Mutating a nanobody against a CcmH Ig-like domain

A proline stands at the end of a short surface loop, just after a pair of lysines, a methionine and an isoleucine. Its rigid ring is the most distinctive feature of our site, on the Ig-like domain-containing cytochrome c-type biogenesis protein H from Halobacteriovoraceae. The binder is a 113-residue nanobody.

Target sequence: MNIIKLSILSVIMYAAFSVQAESLSGIVNIKGKVPKGTLYIFAKKFGSAMPMPLAVQRIESPKYPVKFMLDESKKMIPSIPFKGPFVIVARISPSGSAMDKTGVEVKTSKPISLGAKDIQLTLIGNQ

Starting nanobody: QVQLVESGGGLVQPGRSLRLSCAASGYTLSDSLNAWYRQAPGKQRELVASINIAGYTNYADSVKGRFTISRDNGKNTVYLQMNSLKPEDTAVYYCNVGNGKYWGQGTQVTVSS

The two are predicted to dock like this:
């Protein structure tokens, strides 16, 4: 009588622990008539007078609701730390330029910590 | 699936110019921070130049006025124009995308009389 030895094959689940820089994520909605233009979503240091954002995402043809994610890959300057607290701003640029502030804008009211998810921003459209 | 293909390195005399290219596939360069780094033997890798999503550029002090980073979104390629090359610019130059996320294989630049 042959004894079949069953070798237990250990399934090693390689959990790829990717040390990713933490991110900021959420959605941008609108209320009212949709303005035309490029959507910029950016993170600024809360309470800072500096004009340049820490990170930016650019969406040329936004379809609302727009999901966004800001992380170190979207930093403006590599050497400046991507650390909170943040204010998150969504702005429509009619010309497509990041410097065009003539469209509609919304920002978070309280400080946002790195790693925040489900950030909700609503642009109030005209007309 | 992301590939970065660097080219344009070589051996040149001091005072000459080189143009490095980094062609990307599987990733849109204009969606992230792009940069050139360099590493000389026995030294730490250092930032040379960067260009962000909005097109703003930054340079190491040692290369300001001599090097220019640019991006052609239509060709999905980032460039480093290196003018007035000096022996201290001798290094392996690396293309970087996404603030450390993707790296090219590097291209050697040697400036020697």
């Amino acid at each position: 009588m042959n004894i079949i030895k069953l070798s237990i094959l250990s399934v090693i689940m390689y959990a790829a622990f990717s040390v990713q820089a933490e991110s900021l994520s959420g959605i941008v909605n609108i209320k009212g008539k949709v303005p035309k233009g490029t959507l910029y979503i950016f993170a600024k240091k809360f309470g800072s007078a500096m004009p340049m954002p820490l990170a930016v995402q650019r969406i040329e043809s936004p379809k609302y609701p727009v999901k966004f994610m800001l992380d170190e890959s979207k930093k403006m300057i590599p050497s400046i730390p991507f650390k909170g607290p943040f204010v998150i701003v969504a702005r429509i640029s009619p010309s497509g330029s990041a410097m065009d502030k003539t469209g509609v804008e919304v920002k978070t009211s309280k400080p946002i910590s790195l790693g925040a998810k489900d950030i909700q921003l609503t642009l109030i459209g005209n007309q | 699936q992301v590939q970065l293909v660097e080219s344009g390195g070589g051996l040149v005399q001091p005072g000459r110019s080189l143009r490095l290219s980094c062609a990307a596939s599987g990733y849109t360069l204009s969606d992230s921070l792009n940069a050139w780094y360099r590493q000389a033997p026995g030294k730490q890798r250092e930032l040379v130049a960067s260009i962000n999503i909005a097109g703003y550029t930054n340079y190491a002090d040692s290369v300001k006025g001599r090097f220019t980073i640019s991006r052609d979104n239509g060709k999905n390629t980032v460039y480093l124009q290196m003018n007035s090359l000096k022996p201290e610019d001798t290094a392996v130059y690396y293309c970087n995308v996404g603030n450390g996320k993707y790296w090219g294989q590097g291209t050697q630049v040697t400036v020697s009389s």

Every structure and outcome here is computed, so the effects on binding, however believable, have not been measured. Numbering runs sequentially along each chain and follows no antibody scheme.

The proline is the target's P78, and its loop stretches back to E72. At the start, the nanobody's L33, L47 and S50 rest against P78, while S32 and L33 meet target S73. In CDR2, N52 and Y56 contact target M76, and I53 lies on target V56 and K74. In CDR3, N99 hydrogen-bonds to target E72. Each step mutates the best design so far, called the reference.

Step 1. S32G+G98F is predicted to bind worse. In the reference, S32 of CDR1 sits against the target's S73, which G98 of CDR3 only grazes. The mutant has no reliable pose. Losing the serine may loosen CDR1, or the new phenyl ring may crowd the target loop, but the pair does not tell us which.

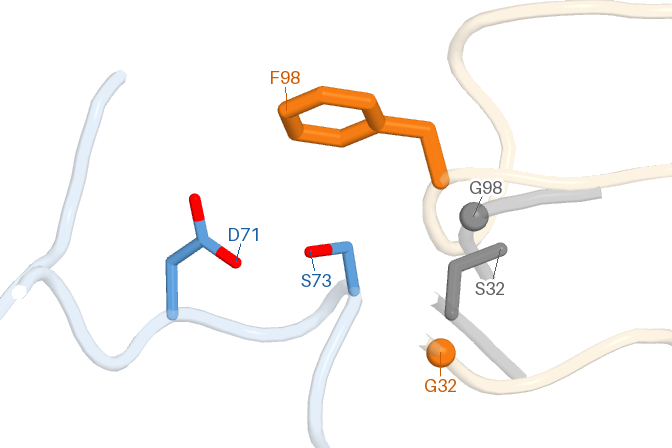
S32G+G98F near target D71 and S73, with old side chains gray, new ones orange and target residues blue. Here and below, any dashes link polar atoms that lie close in one sampled model; the description keeps to bonds found in a majority of the models.

Step 2. With L33Y, the modelled interaction gets much weaker. The nanobody's L33 has two jobs: its backbone hydrogen-bonds to the backbone of target S73, and it packs against target P78. With tyrosine there, the nanobody cannot be placed with confidence. The position may be closely fitted to leucine's shape, so that a different side chain disturbs both jobs.

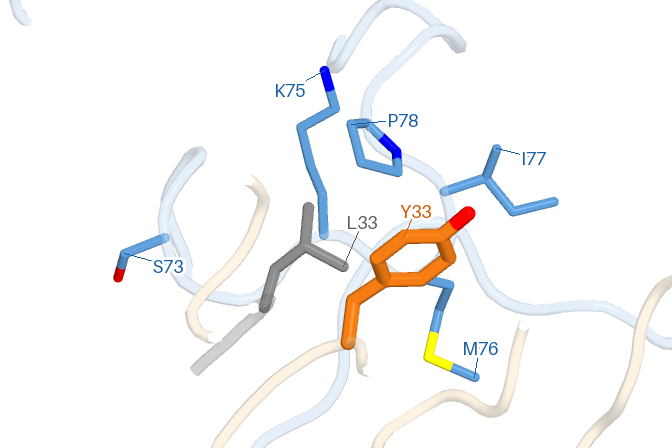
L33Y beside target S73, I77 and P78.

Step 3. N99H is predicted to be very damaging. This CDR3 asparagine donates a hydrogen bond to the target's E72, and the histidine version yields no trustworthy complex. Histidine can donate hydrogen bonds too, but its ring is larger and holds the donors in different places, which probably suits this glutamate less well than a small amide does.

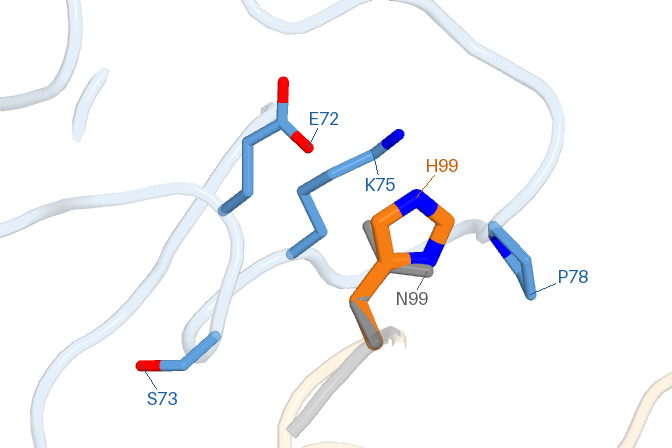
N99H with target E72, S73 and P78.

Step 4. L33F is expected to be a far weaker binder. Where leucine joins the nanobody to target S73 and P78, phenylalanine leaves the docking uncertain. It lacks tyrosine's hydroxyl, so that group alone cannot account for step 2. Being hydrophobic is apparently not enough here, and a flat ring seems a poor substitute for leucine's forked tip.

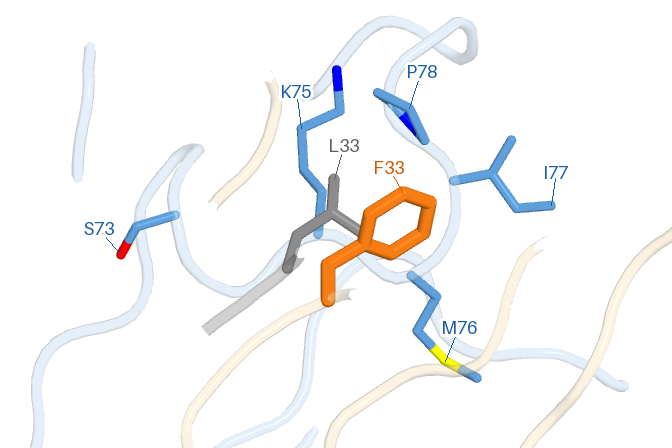
L33F facing the target loop from S73 to P78.

Step 5. L33I+Y56R is predicted to bind much worse. Isoleucine weighs the same as leucine but branches next to the backbone, which at this position bonds to target S73. Meanwhile, arginine replaces a CDR2 tyrosine that lies against target M52 and M76, trading a good partner for methionine for a charge. No dependable pose emerges, and either mutation could be responsible.

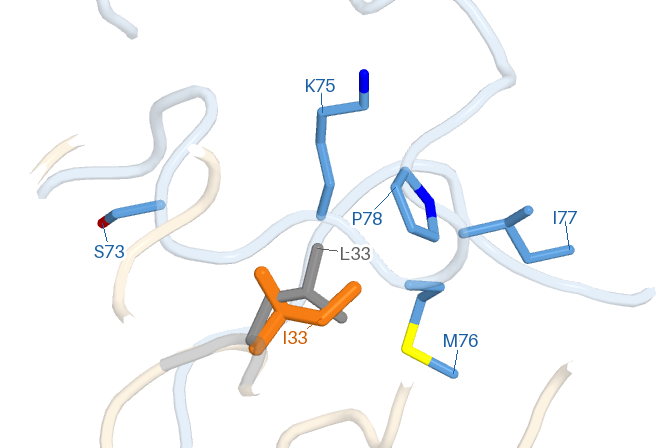
L33I near target S73 and P78, with the variant laid onto the earlier design's pose.

Step 6. Y56R+N99Y makes the modelled interaction far weaker. It removes both the nanobody's aromatic contact with the two target methionines and the amide that bonds to target E72, and the binding mode is left unresolved. Y56R has now appeared in two poorly ranked pairs, but each also changes a position that is sensitive alone, so its own cost is unknown.

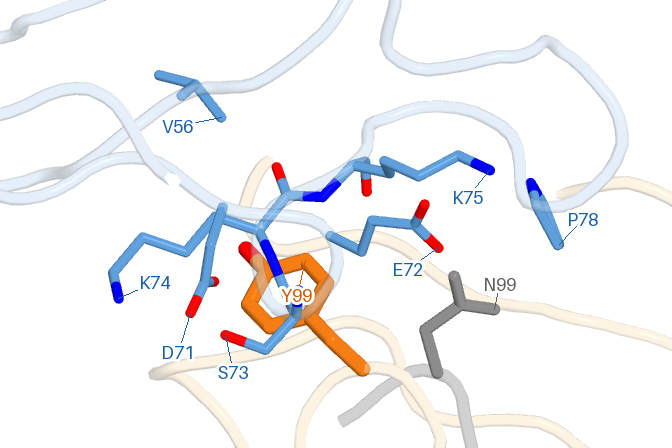
N99Y near target E72, S73 and P78, with the variant overlaid on the earlier design's pose.

Step 7. G100R is predicted to be advantageous and becomes the reference. The CDR3 glycine has no lasting contact with the target, whereas arginine just reaches target E72. Next door, the nanobody's N99 gains a hydrogen bond to the E72 backbone, and its A54 now packs against target M76. A positive charge near the glutamate may help, though the direct contact is so light that a better-seated CDR3 is just as plausible.

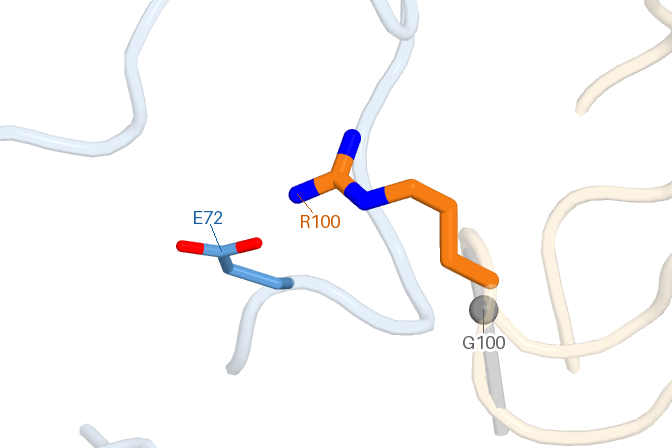
G100R and the target's E72.

Step 8. With D31E+T57L, the modelled interaction gets much stronger, and both mutations are carried forward. Position 31 in CDR1 only brushes target K74 before and after, and position 57 in CDR2 has no steady contact either way. The changes appear elsewhere. The nanobody's L33 adds packing on target K75 and I77, and its Y56 also reaches I77. In exchange, N52 loses its hydrogen bond to the target's M76 backbone, A54 leaves M76, and Y56 leaves target M99. The loops may be settling more snugly around I77, but neither mutation can be credited alone.

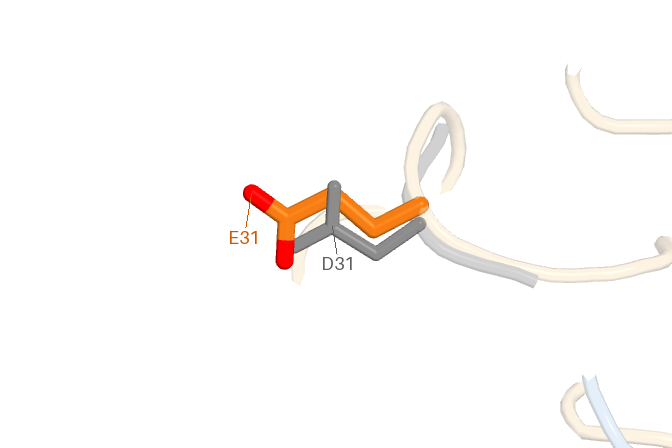
D31E, with no target residue close enough to draw.

Step 9. S50V is expected to be a much weaker binder. Valine at this CDR2 position still touches target P78, as serine does, and the nanobody regains its N52 and A54 contacts with target M76. However, L33 and N58 come away from target I77, and framework L47 comes away from P78. Even a modest change from serine seems to unseat the neighbours that surround the end of the target loop.

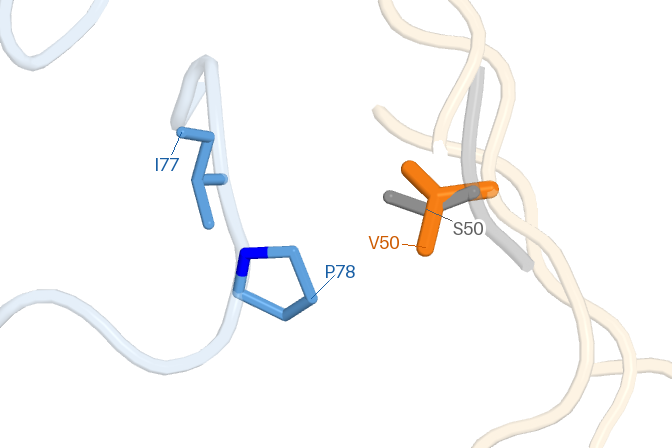
S50V against target I77 and P78.

Step 10. I53P+G98R is predicted to be tolerated, with no clear change, so the reference stays. In CDR2, proline keeps isoleucine's contacts with target V56 and K74 but drops R58, while the nanobody's A54 gains V56. In CDR3, arginine presses on target S73, which glycine hardly reached, and the adjacent N99 loses its hydrogen bond and packing with target E72. A gain in one loop could be masking a loss in the other.

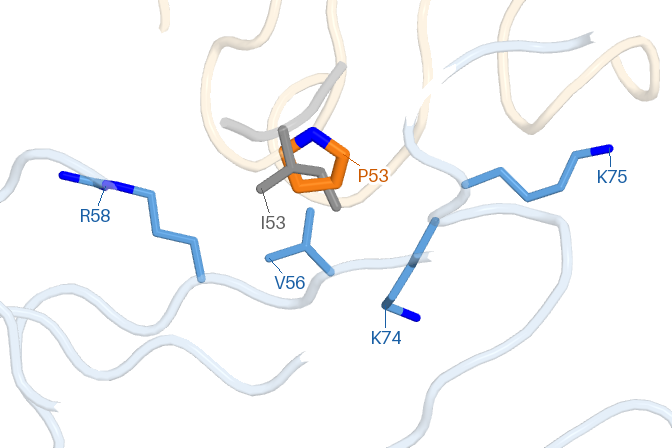
I53P with target V56, R58 and K74.

Step 11. S30L+N52G is predicted to bind far worse. Leucine gives CDR1 a contact with target R58 that serine lacked, but glycine retains only a trace of asparagine's packing on target M76. The nanobody's A54 moves onto M76 and N99 onto target P78, while L33 loses target I77. Removing the asparagine side chain is a reasonable suspect, although the leucine could also be pulling the interface out of position.

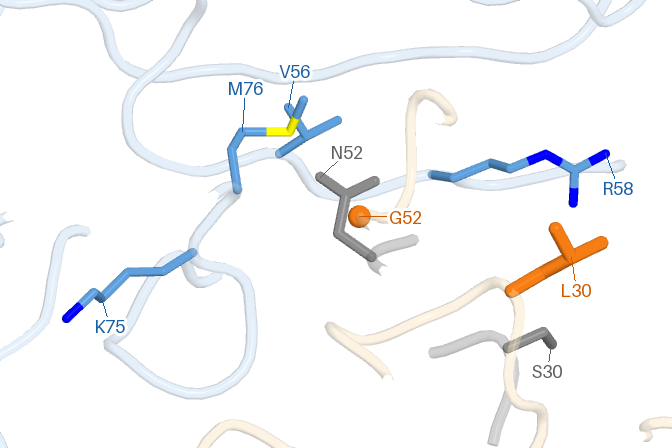
S30L+N52G near target V56, R58 and M76.

Step 12. I53R is predicted to be severely damaging. The nanobody's isoleucine lies among target V56, R58 and K74, and the arginine mutant finds no convincing way to dock. A compact nonpolar residue can use the valine and the hydrocarbon stems of the two basic side chains. A long, positive one probably fits badly and is repelled by their tips.

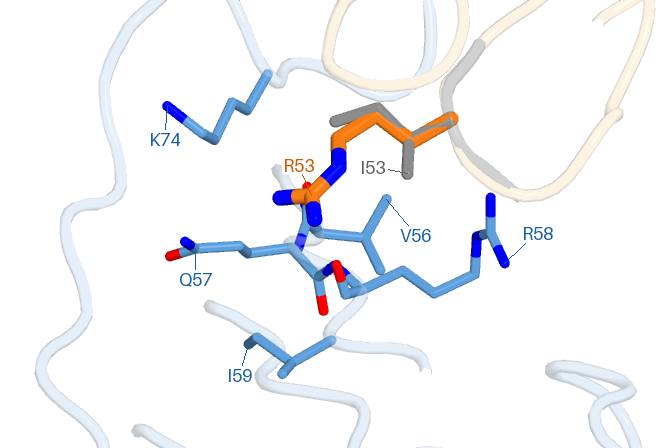
I53R near target V56, R58 and K74, with the variant superimposed on the earlier design's pose.

Step 13. T28I leaves the modelled interaction about the same and is not kept. Neither threonine nor isoleucine at this CDR1 position holds a contact with the target. Extra hydrophobic surface has little to offer when there is nothing to bury it against.

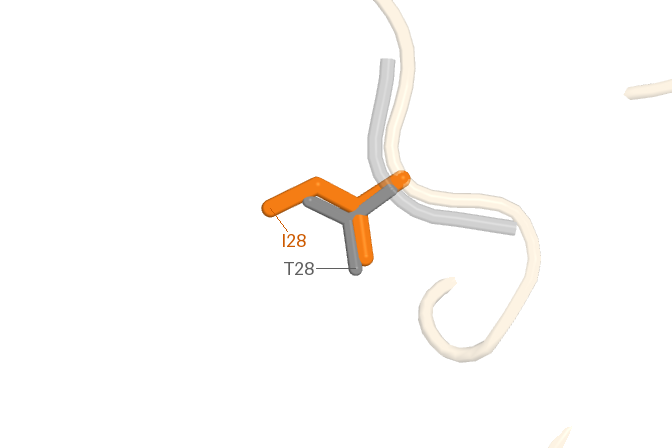
T28I, with no target residue near enough to show.

Step 14. With N52D, the modelled interaction gets far weaker. The CDR2 asparagine packs against target M76, and with aspartate the complex can no longer be modelled reliably. The two side chains are almost the same shape, which points to chemistry: burying a negative charge beside methionine is probably costly, and the amide's hydrogen-bond donor is gone too.

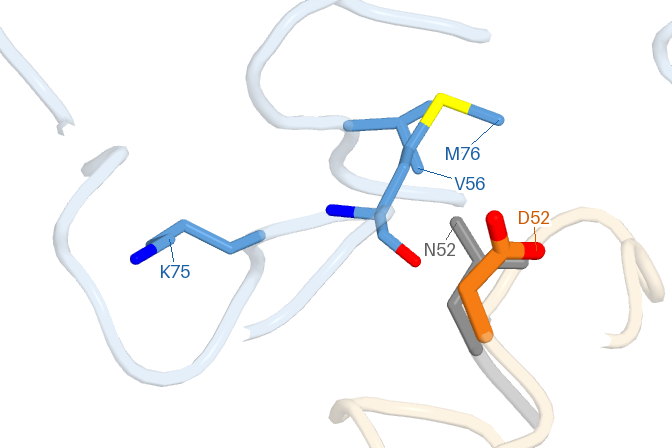
N52D beside target V56, K75 and M76.

Step 15. I53P, now alone, is expected to be a stronger binder and becomes the reference. As in step 10, proline holds on to target V56 and K74, gives up R58, and brings the nanobody's A54 onto V56. Its compact, uncharged ring may fit this patch while stiffening the CDR2 turn. This time N99 keeps its bond to target E72, which suggests that G98R cancelled the benefit earlier.

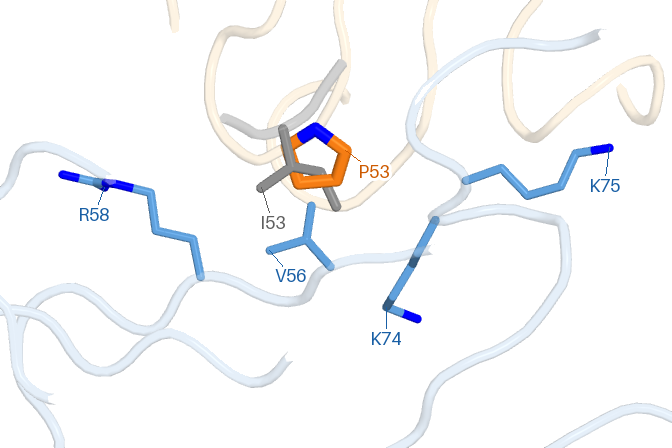
I53P on its own, next to target V56, R58 and K74.

Step 16. S50D is predicted to bind much worse. Aspartate still contacts target P78, but places a charge against a nonpolar ring. As with valine, the nanobody's L33 loses target I77 and L47 loses P78, and here A54 also slips from target V56 to M76. Added hydrogen bonds, from N52 and N99 to the target backbone, do not compensate. Serine's small size is the likeliest thing that both replacements lack.

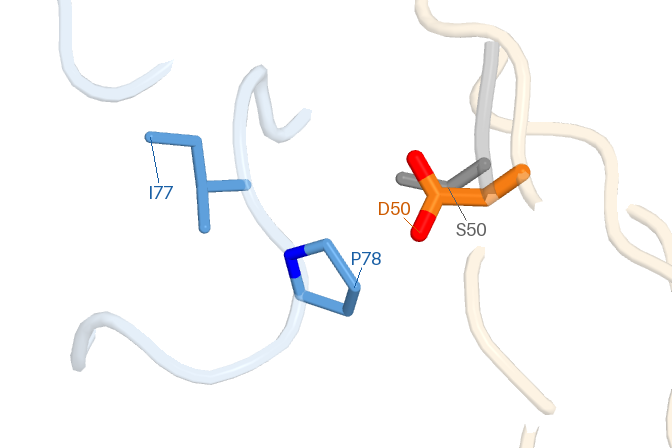
S50D next to target I77 and P78.

Step 17. Y27Q is predicted to be tolerated but brings no gain, so the reference is unchanged. The CDR1 tyrosine only skims target S73, and glutamine makes no persistent contact. That glancing touch appears to contribute little.

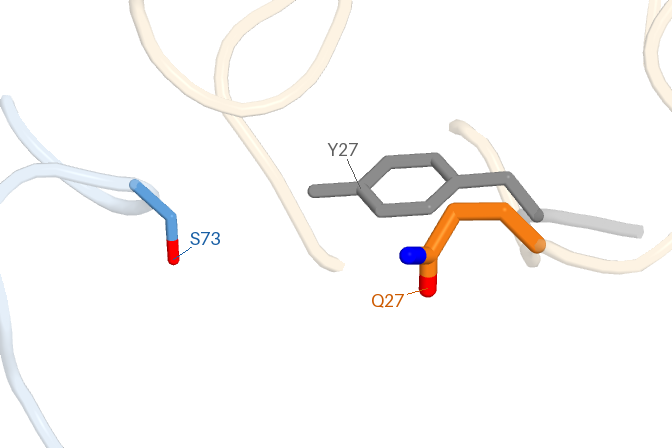
Y27Q and the target's S73.

Step 18. L33S is expected to be a far weaker binder, and its pose shifts. Serine loses leucine's backbone hydrogen bond to target S73 and its packing on I77 and P78, keeping only a faint touch on S73. The nanobody's S32 leaves S73, and L47 and S50 leave P78, while E31 finds target Q57 and I59. The leucine side chain seems to hold its own backbone, and much of the interface, in register.

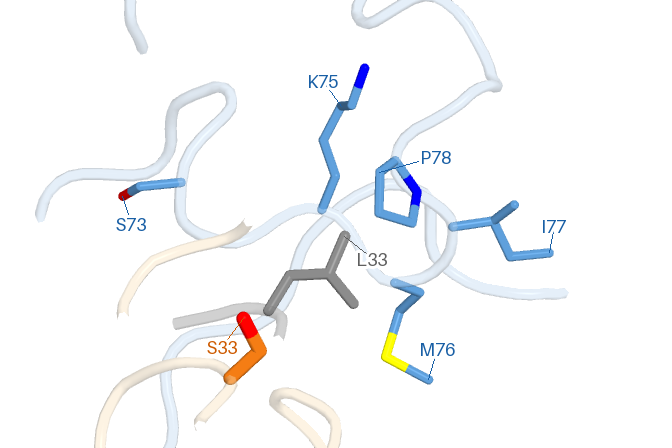
L33S with target S73, I77 and P78.

Step 19. L33M makes the modelled interaction much weaker. Yet methionine keeps the backbone bond to target S73 and the packing on I77 and P78, and adds K75. The nanobody's N99 even gains a hydrogen bond to the target's E72 backbone. These contacts do not explain the drop, though a flexible, unbranched chain may fit less precisely than leucine.

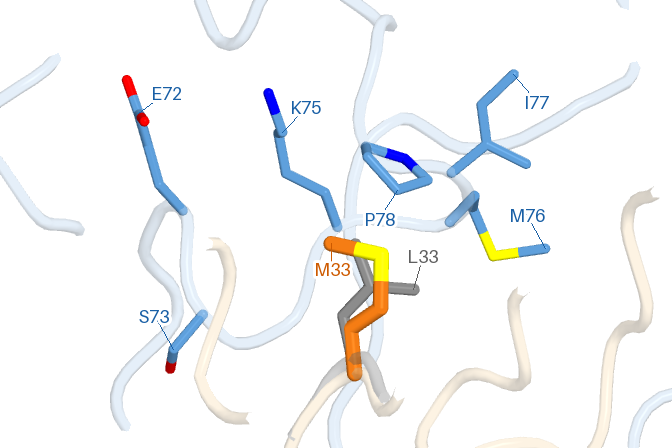
L33M along the target loop from E72 to P78.

The best design is the reference from step 15, carrying D31E+I53P+T57L+G100R. It has a confidently modelled interface and is predicted to bind far better than the starting nanobody.

Final nanobody: QVQLVESGGGLVQPGRSLRLSCAASGYTLSESLNAWYRQAPGKQRELVASINPAGYLNYADSVKGRFTISRDNGKNTVYLQMNSLKPEDTAVYYCNVGNRKYWGQGTQVTVSS

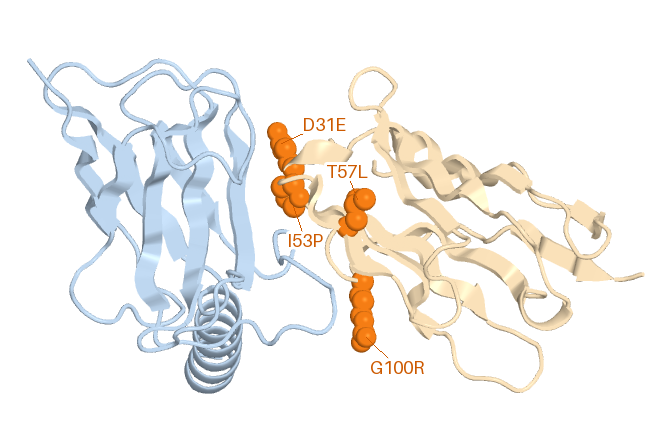
The whole final complex, with the target pale blue, the nanobody pale orange and the side chains that differ from the start as orange spheres.

What does this target want? The predictions favor a close fit around its loop from E72 to P78. On the nanobody, that means leucine at 33, bonding through its backbone to target S73 and packing on I77 and P78, with a small serine at 50 and L47 alongside. They favor neutral asparagines at 52, against target M76, and at 99, bonded to target E72. At 53 they prefer a compact nonpolar residue, with proline the best tried. The nanobody's S32 and Y56 are sensible to keep, although neither was changed alone.

The predicted gains come from the rim: proline at 53, arginine at 100 near the target's glutamate, and the E31 and L57 pair. Positions 27 and 28 accept the changes tried. The models argue against every tested replacement for L33, larger side chains at 50 and 99, negative charge at 50 or 52, and positive charge at 53. They also favor keeping the packing on target I77 and P78 over trading it for extra hydrogen bonds.